# Redesigning a nanobody against trehalose 6-phosphate phosphatase

The target was trehalose 6-phosphate phosphatase from Corynebacterium.

Target sequence: MITDLARAASLLVVTDFDGTLAPLDPDPQAVIAHPDALTALRTLAALPGTEVVVLSGRHLDGLRAVCPLRDPVVLVGSHGAEPSDGAVVLDDESLAYLNHIEAELEAIAAAVPLAYVEVKPYQRVLHVAALAQQDPARADELLARAHKLDTGGRPVTPGSNIVEFSAVDVTKGDWVARRKVGVDATVFVGDDVTDESVFPVLGSRDLGVKVGGGPTGADHTVADVEAVAALFVSLAAARQQFFRD

Starting nanobody, numbered sequentially rather than by an antibody scheme: EVQLVESGGGLVQAGDSLRLSCTASGRTSSSYSMAWFRQAPGKEREFVSVIFTFLDFTDYADSVRGRFSISADSAKNTVYLQMNSLKPEDTAVYYCAVMTPYLDVDYRPVEAYNHWGQGTQVTVSS

Predicted starting complex, target first:
Amino acid sequence: MITDLARAASLLVVTDFDGTLAPLDPDPQAVIAHPDALTALRTLAALPGTEVVVLSGRHLDGLRAVCPLRDPVVLVGSHGAEPSDGAVVLDDESLAYLNHIEAELEAIAAAVPLAYVEVKPYQRVLHVAALAQQDPARADELLARAHKLDTGGRPVTPGSNIVEFSAVDVTKGDWVARRKVGVDATVFVGDDVTDESVFPVLGSRDLGVKVGGGPTGADHTVADVEAVAALFVSLAAARQQFFRD
Amino acid sequence: EVQLVESGGGLVQAGDSLRLSCTASGRTSSSYSMAWFRQAPGKEREFVSVIFTFLDFTDYADSVRGRFSISADSAKNTVYLQMNSLKPEDTAVYYCAVMTPYLDVDYRPVEAYNHWGQGTQVTVSS
Repeated sequence: MITDLARAASLLVVTDFDGTLAPLDPDPQAVIAHPDALTALRTLAALPGTEVVVLSGRHLDGLRAVCPLRDPVVLVGSHGAEPSDGAVVLDDESLAYLNHIEAELEAIAAAVPLAYVEVKPYQRVLHVAALAQQDPARADELLARAHKLDTGGRPVTPGSNIVEFSAVDVTKGDWVARRKVGVDATVFVGDDVTDESVFPVLGSRDLGVKVGGGPTGADHTVADVEAVAALFVSLAAARQQFFRD
Repeated sequence: EVQLVESGGGLVQAGDSLRLSCTASGRTSSSYSMAWFRQAPGKEREFVSVIFTFLDFTDYADSVRGRFSISADSAKNTVYLQMNSLKPEDTAVYYCAVMTPYLDVDYRPVEAYNHWGQGTQVTVSS
């Protein structure tokens, strides 16, 4: 119920970026966030007792490059490991792991110009989306090789034509669970498998929204980025009115 | 371009009920709310009620709160205003309006709205 959320003494609004605020694009640098969603989120962030967070799998610098939201909206990258106000320091063992994985993924991608390795502060990601458009069987082969790498039990997250290896065991759900402590109501909106970690940590006063189809732990589903914009506009209007009364 | 068509106005006696309808057609997208305003003879157009089409957030002017009820049928792109316990001071032309594009979350001022219907007359006799 959006009216109950809008009247909470403290409200935490958390949203994914890709596929949630901005339609997915084969070029991850070409994504454009819905302008009405941005306006609504800025309005919310300026209201009393209201915190707005963009919680993304993108590393923080990559998120800043495509997301125009700034303070008081908080940006959190790397699935929660990379808050805008500080970075987690990796120990030597974790750095060695990332260097090893990077070398292995580069070897997998070496003969295929359309495949590449993305380096994030806490992750290494094999990208085969461009390859999959031309040769899906070979893209699957590269992903299969990547899934055989020895991770020592560290997190491996598959995605659409990607696989991500993390030196840290931090999920979006972990981040939200910690941040919502002491907050009267929390809203989370997300579209991808990594967002599914958040829905179980939400309580009865909270709202979890899945964007798009497919199985989900969310209580609510909306169709697309346009519907997300409508949700945030409605929430902003209701909360602004609450503070005027 | 959006087109709004009101219906359901008429002449009734104090204490009666009326149901107004507003059907939107034409353009798609960026209209997040539909609102009712009214204009009595010699007076400024004033806010009556609003519904945001997603998650059914609604609000009312103090003068109608508890007597009027706004609802939507999104499958028909139609918004309804159920007006109960009508009073002679409810006599007015009732307009529906939409706010496009979304530029401000303040939905009460007339200036927030850029598309209006033709209006439907409601007359409440004593």

All structures and outcomes described here are computed predictions, and none was checked by experiment.

1. The first candidate made the replacement F57Y in the nanobody's CDR2 loop, where the phenylalanine rested against target A238. The change was predicted to be advantageous, so this candidate became the incumbent, the design to beat. Tyrosine kept the same contact, while binder R108 newly reached target Q241. The added hydroxyl found no hydrogen-bond partner, but it may have suited a partly exposed position.

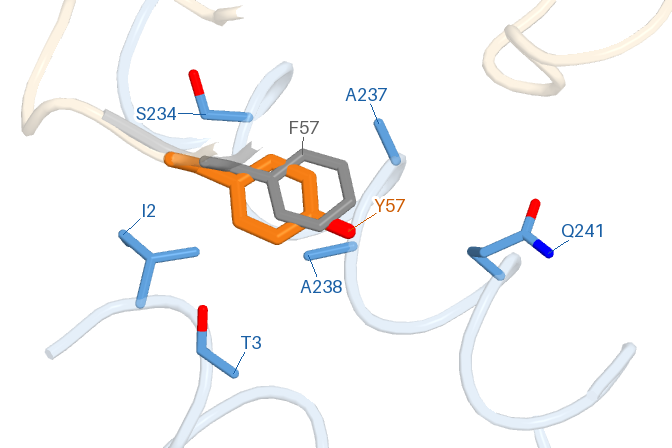
F57Y near target S234, A237, A238 and Q241, with the old side chain in gray, the new one in orange and target residues in blue. Only one of the repeated predictions is pictured each time, with dashes for its possible hydrogen bonds; only those that persist from model to model count as bonds in the text.

2. Next came L55F in CDR2 and P101K in CDR3. The leucine had touched target I2 and L231, whereas the proline had no lasting contact. Together they were predicted to boost binding greatly, and both were carried forward. Binder F55 added target M1 to the leucine's contacts, and K101 just grazed target D36. Nearby, the backbone of binder Y102 gained a hydrogen bond to target D36, and binder D104 gained one to target T43. Either wider hydrophobic coverage or a better-seated CDR3 could have been responsible.

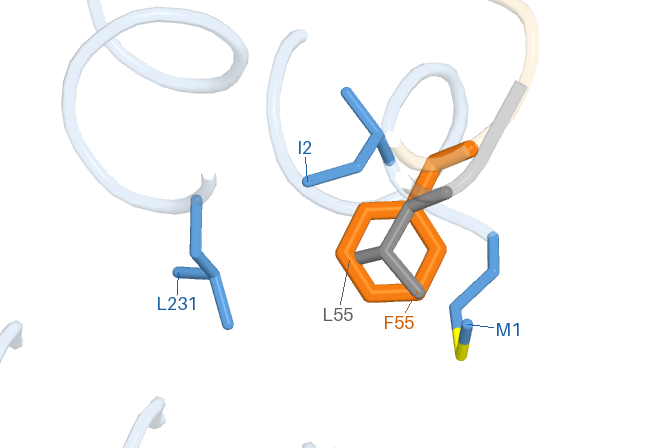
L55F beside target M1, I2 and L231.

3. F55L and Y57F restored the original CDR2, replacing residues that touched target M1, I2 and L231, and target A238, respectively. The pair was predicted to be tolerated, with no real change, and the incumbent stayed. Binder L55 touched only target I2, while binder F57 lay against target A237, A238 and Q241. Because this candidate was simply the starting design plus P101K, the lysine replacement probably accounted for much of the earlier gain, perhaps by freeing the backbone or by placing a positive charge near target D36.

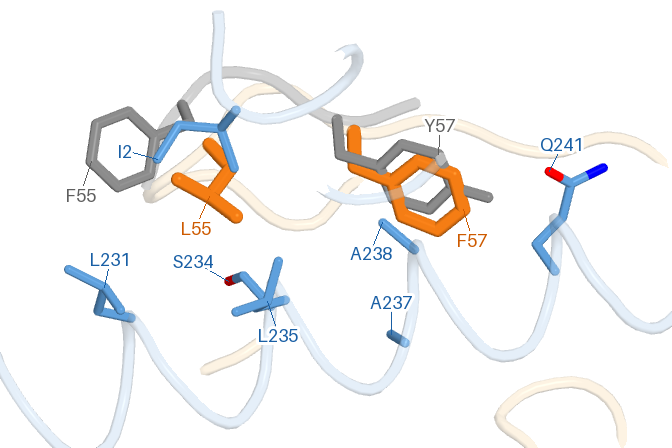
F55L and Y57F among target I2, L231, A237, A238 and Q241.

4. In CDR1, Y32R replaced a tyrosine that hydrogen-bonded to target D36 and also lay across target A229, A230 and V233. Binding was predicted to diminish sharply, and the replacement was dropped. Arginine formed a salt bridge with target D36 but gave up the nonpolar contacts, and binder D104 lost its bond to target T43. A charge pair was apparently poor compensation for a ring covering the helix surface.

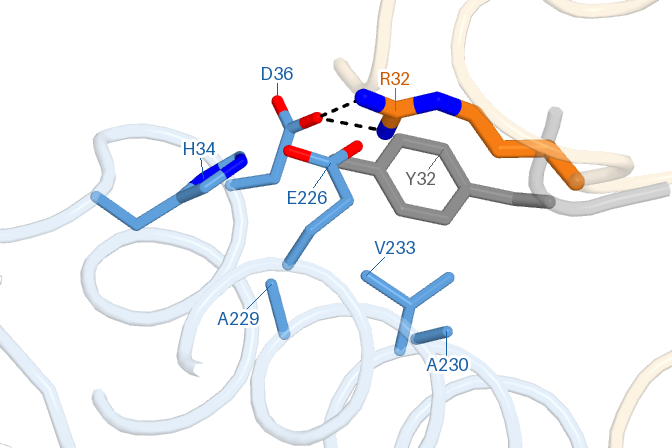
Y32R with target D36, A229, A230 and V233.

5. Y32K put lysine in place of the same tyrosine, between target D36 and the helix bearing A230 and V233. It was predicted to be damaging, so the tyrosine remained. Lysine made no stable contact with the target, and binder Y102 no longer rested on target T39 and A40. As with arginine, a flexible, charged chain seemed unable to stand in for the aromatic ring.

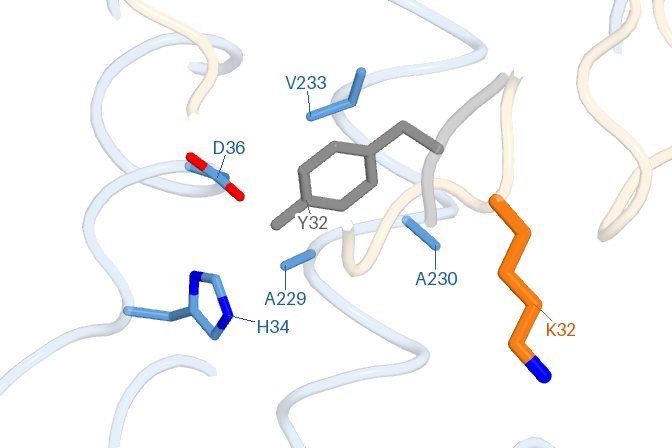
Y32K with target H34, D36, A229, A230 and V233.

6. The replacement Y107R altered a CDR3 tyrosine that sat against target A237 and Q241. This candidate was set aside, as the change was predicted to be severely damaging. Arginine lost those contacts and only brushed target R244. The likely costs were an uncovered alanine and a positive charge brought close to another.

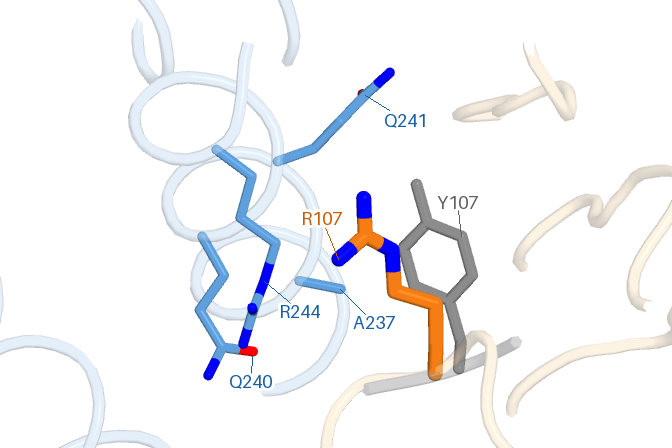
Y107R near target A237, Q240, Q241 and R244.

7. Y32F and F52V were tried together. The first removed the hydroxyl from the tyrosine bonded to target D36, and the second shrank a CDR2 residue lying on target S234 and A237. The combination was predicted to diminish binding drastically and was not kept. No reliable binding arrangement emerged, so there were no new contacts to interpret. A missing hydrogen bond or a cavity could each have contributed.

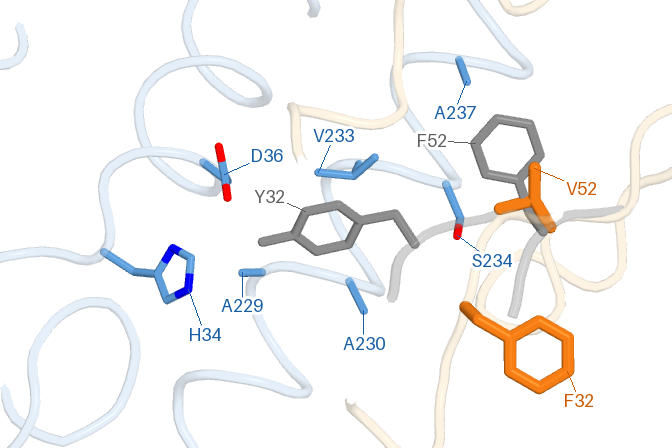
Y32F and F52V, overlaid on the incumbent's pose, with target D36, V233, S234 and A237.

8. Y107W placed a larger aromatic group where the binder's tyrosine met target A237 and Q241. The replacement was predicted to be damaging, and the incumbent held. Tryptophan nevertheless kept those contacts and extended to target Q240 and R244, while the backbone of binder F54 gained a hydrogen bond to target S234. The contacts did not explain the loss, although the bulkier ring may have fitted less comfortably.

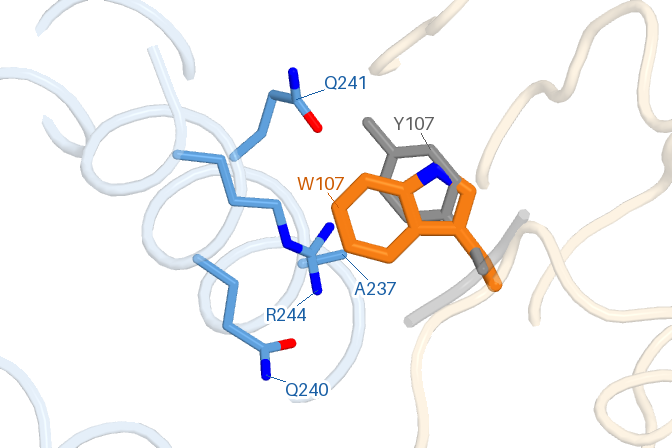
Y107W beside target A237, Q240, Q241 and R244.

9. Back in CDR2, F54I exchanged a ring touching target A227 and A230 for a branched aliphatic side chain. It was predicted to boost binding and joined the incumbent. Isoleucine kept target A230 and traded A227 for L231. Binder Y57 also reached target T3, and binder R108 regained a contact with target Q241 that had disappeared in candidate 2. The more compact residue plausibly nestled better against the helix.

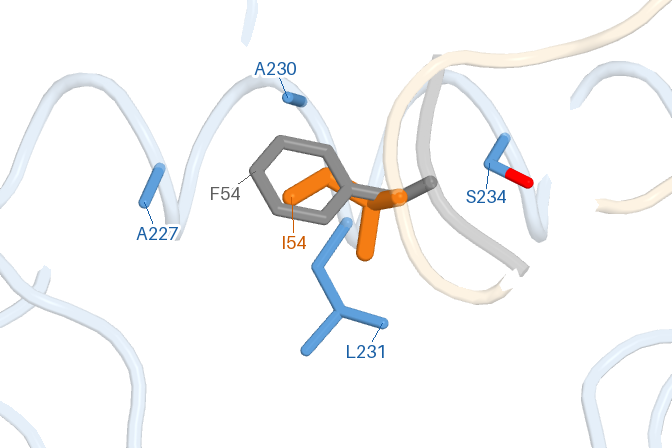
F54I with target A227, A230, L231 and S234.

10. This candidate combined F52R, Y57F and Y102F. Binder F52 had covered target S234 and A237, and binder Y57 had touched target I2, T3 and A238. In CDR3, Y102 had sat among target D36, T39, A40, V233 and A236, hydrogen-bonding to Q240 and, through its backbone, to D36. The set was predicted to be highly damaging and was discarded. The nanobody could not be placed on the target with confidence. Burying a charge at position 52 or removing the hydroxyl at 102 might have caused this, but neither was tested alone.

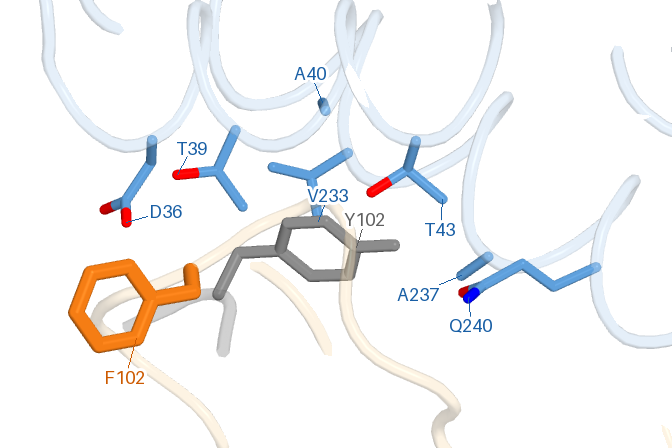
Y102F, superimposed on the incumbent's pose, among target D36, T39, A40, V233 and Q240.

11. Y107W was then made in the incumbent carrying I54, where the tyrosine still leaned on target A237 and Q241. Predicted binding diminished steeply, and the tyrosine was retained. Tryptophan kept the old contacts and added target A238, but binder R108 lost touch with target Q241. Both tryptophan candidates were consistent with a site poorly shaped for a larger ring, though the contacts alone did not account for so large a drop.

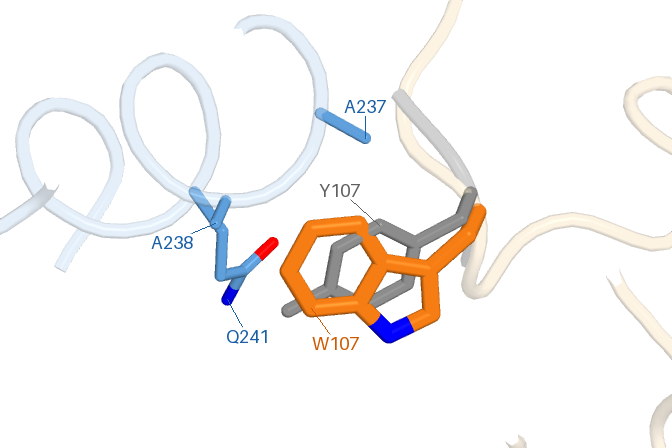
Y107W beside target A237, A238 and Q241.

12. S30N lengthened a CDR1 serine that hydrogen-bonded to target E226. The replacement was predicted to be tolerated but brought no benefit, leaving the incumbent in place. Asparagine lost the bond and made only glancing contact with the glutamate. That bond probably contributed little, as is common where water can satisfy the same groups.

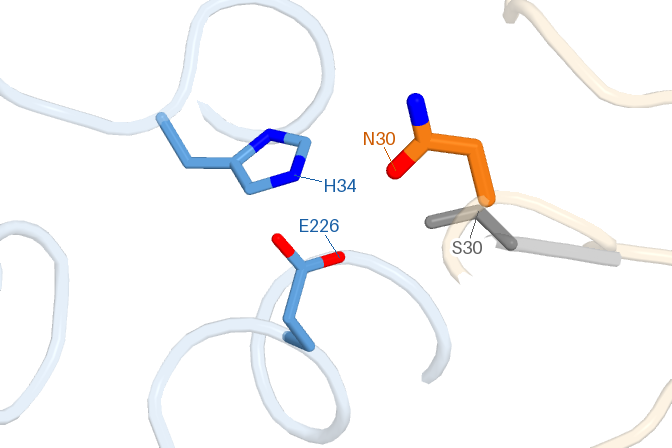
S30N near target H34 and E226.

13. D104E added a methylene to a CDR3 aspartate that touched target T39 and hydrogen-bonded to target T43. Predicted binding was essentially unchanged, so the aspartate stayed. Glutamate kept target T39 and exchanged the T43 bond for a backbone hydrogen bond to target Q240, while binder Y102 picked up contact with T43. The gains and losses seemed to cancel.

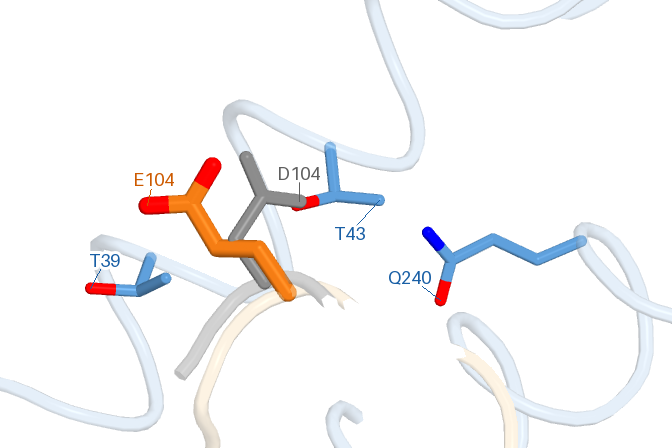
D104E with target T39, T43 and Q240.

14. S33A in CDR1 was combined with P109D and Y113M in CDR3, all at positions without a persistent target contact. The trio was predicted to be advantageous, making this the new incumbent. The new residues also stayed clear of the target, but binder D104 gained a hydrogen bond to target Q240, and binder Y57 let go of target T3. The effect was presumably indirect, perhaps through loop shape, and could not be assigned to any one replacement.

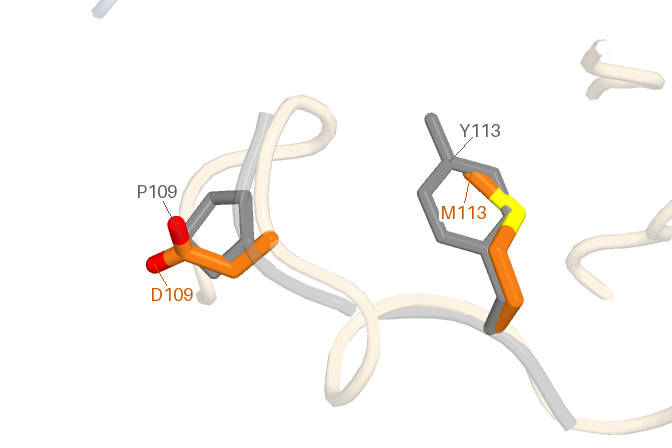
P109D and Y113M, with no target residue near enough to be shown.

15. I54Y, Y107N and R108Y changed CDR2 and CDR3 at once. The isoleucine had touched target A230 and L231, the tyrosine target A237 and Q241, and the arginine target Q241. These replacements were predicted to diminish binding substantially, and none was kept. Binder Y54 met target A227 and A230, as phenylalanine had. Binder N107 touched target A237 and hydrogen-bonded to Q240, while binder Y108 stayed on target Q241. Earlier single replacements suggested that both restoring a ring at 54 and removing the tyrosine at 107 could have hurt.

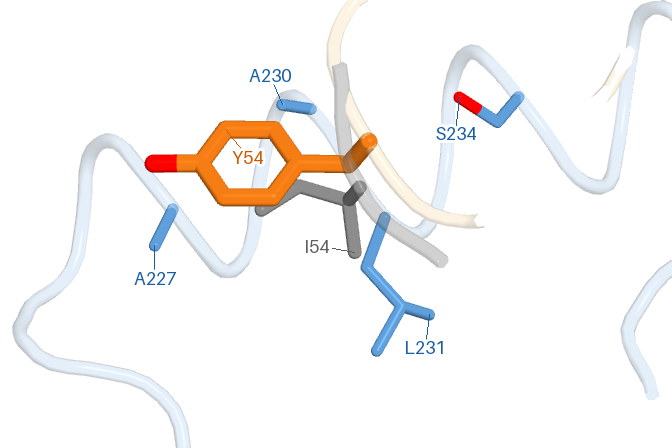
I54Y with target A227, A230, L231 and S234.

16. Another candidate brought together I54W, F55S and D106Y. Binder I54 had rested on target A230 and L231, binder F55 had spanned target M1, I2, V209, H220 and L231, and D106 in CDR3 had formed a salt bridge with target R244. The combination was predicted to be damaging, and the incumbent stood. Tryptophan additionally reached target I2 and V222, serine kept only target I2 while bonding to S234, and tyrosine touched target R244 and bonded to Q241. These gains may have fallen short of replacing the ring at 55 and the salt bridge.

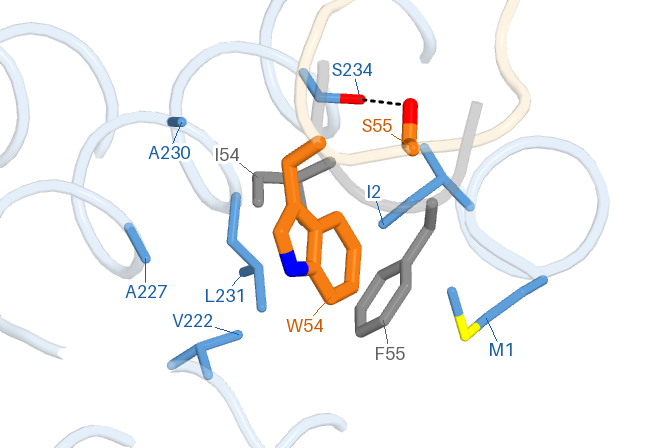
I54W and F55S among target M1, I2, V222, A230, L231 and S234.

The best design overall was candidate 14, carrying S33A, F54I, L55F, F57Y, P101K, P109D and Y113M. Together these were predicted to boost binding greatly over the starting nanobody, and the interface was modelled with confidence.

Final sequence: EVQLVESGGGLVQAGDSLRLSCTASGRTSSSYAMAWFRQAPGKEREFVSVIFTIFDYTDYADSVRGRFSISADSAKNTVYLQMNSLKPEDTAVYYCAVMTKYLDVDYRDVEAMNHWGQGTQVTVSS

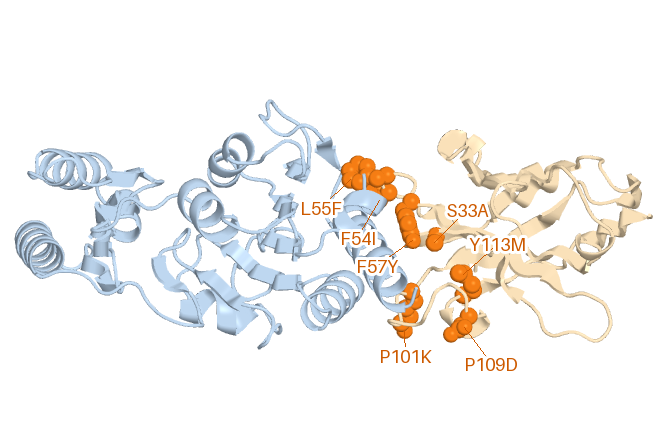
The final complex, with the target in pale blue, the nanobody in pale orange and side chains that differ from the start as orange spheres.

Against this target, the predictions favored aromatic side chains laid over the alanine-rich helix running from target A229 to Q241. The clearest cases were binder Y32, which also bonded to target D36, and binder Y107, on target A237 and Q241. Binder F52 and Y102 covered the same helix, although they were only ever replaced in combinations. Near target L231, the preferred residue at binder position 54 was a compact hydrophobe, isoleucine. Binder F55 and Y57 extended the interface to the target's N terminus, but leucine and phenylalanine together served about as well.

Around that core, the predictions favored lysine over proline at binder position 101 and accepted either acidic residue at 104 and either serine or asparagine at 30. The best design also kept binder D106 paired with target R244 and benefited from A33, D109 and M113 as a group. The changes to avoid were long, positively charged side chains at 32 or 107, tryptophan at 107 and, less certainly, loss of the ring at 52.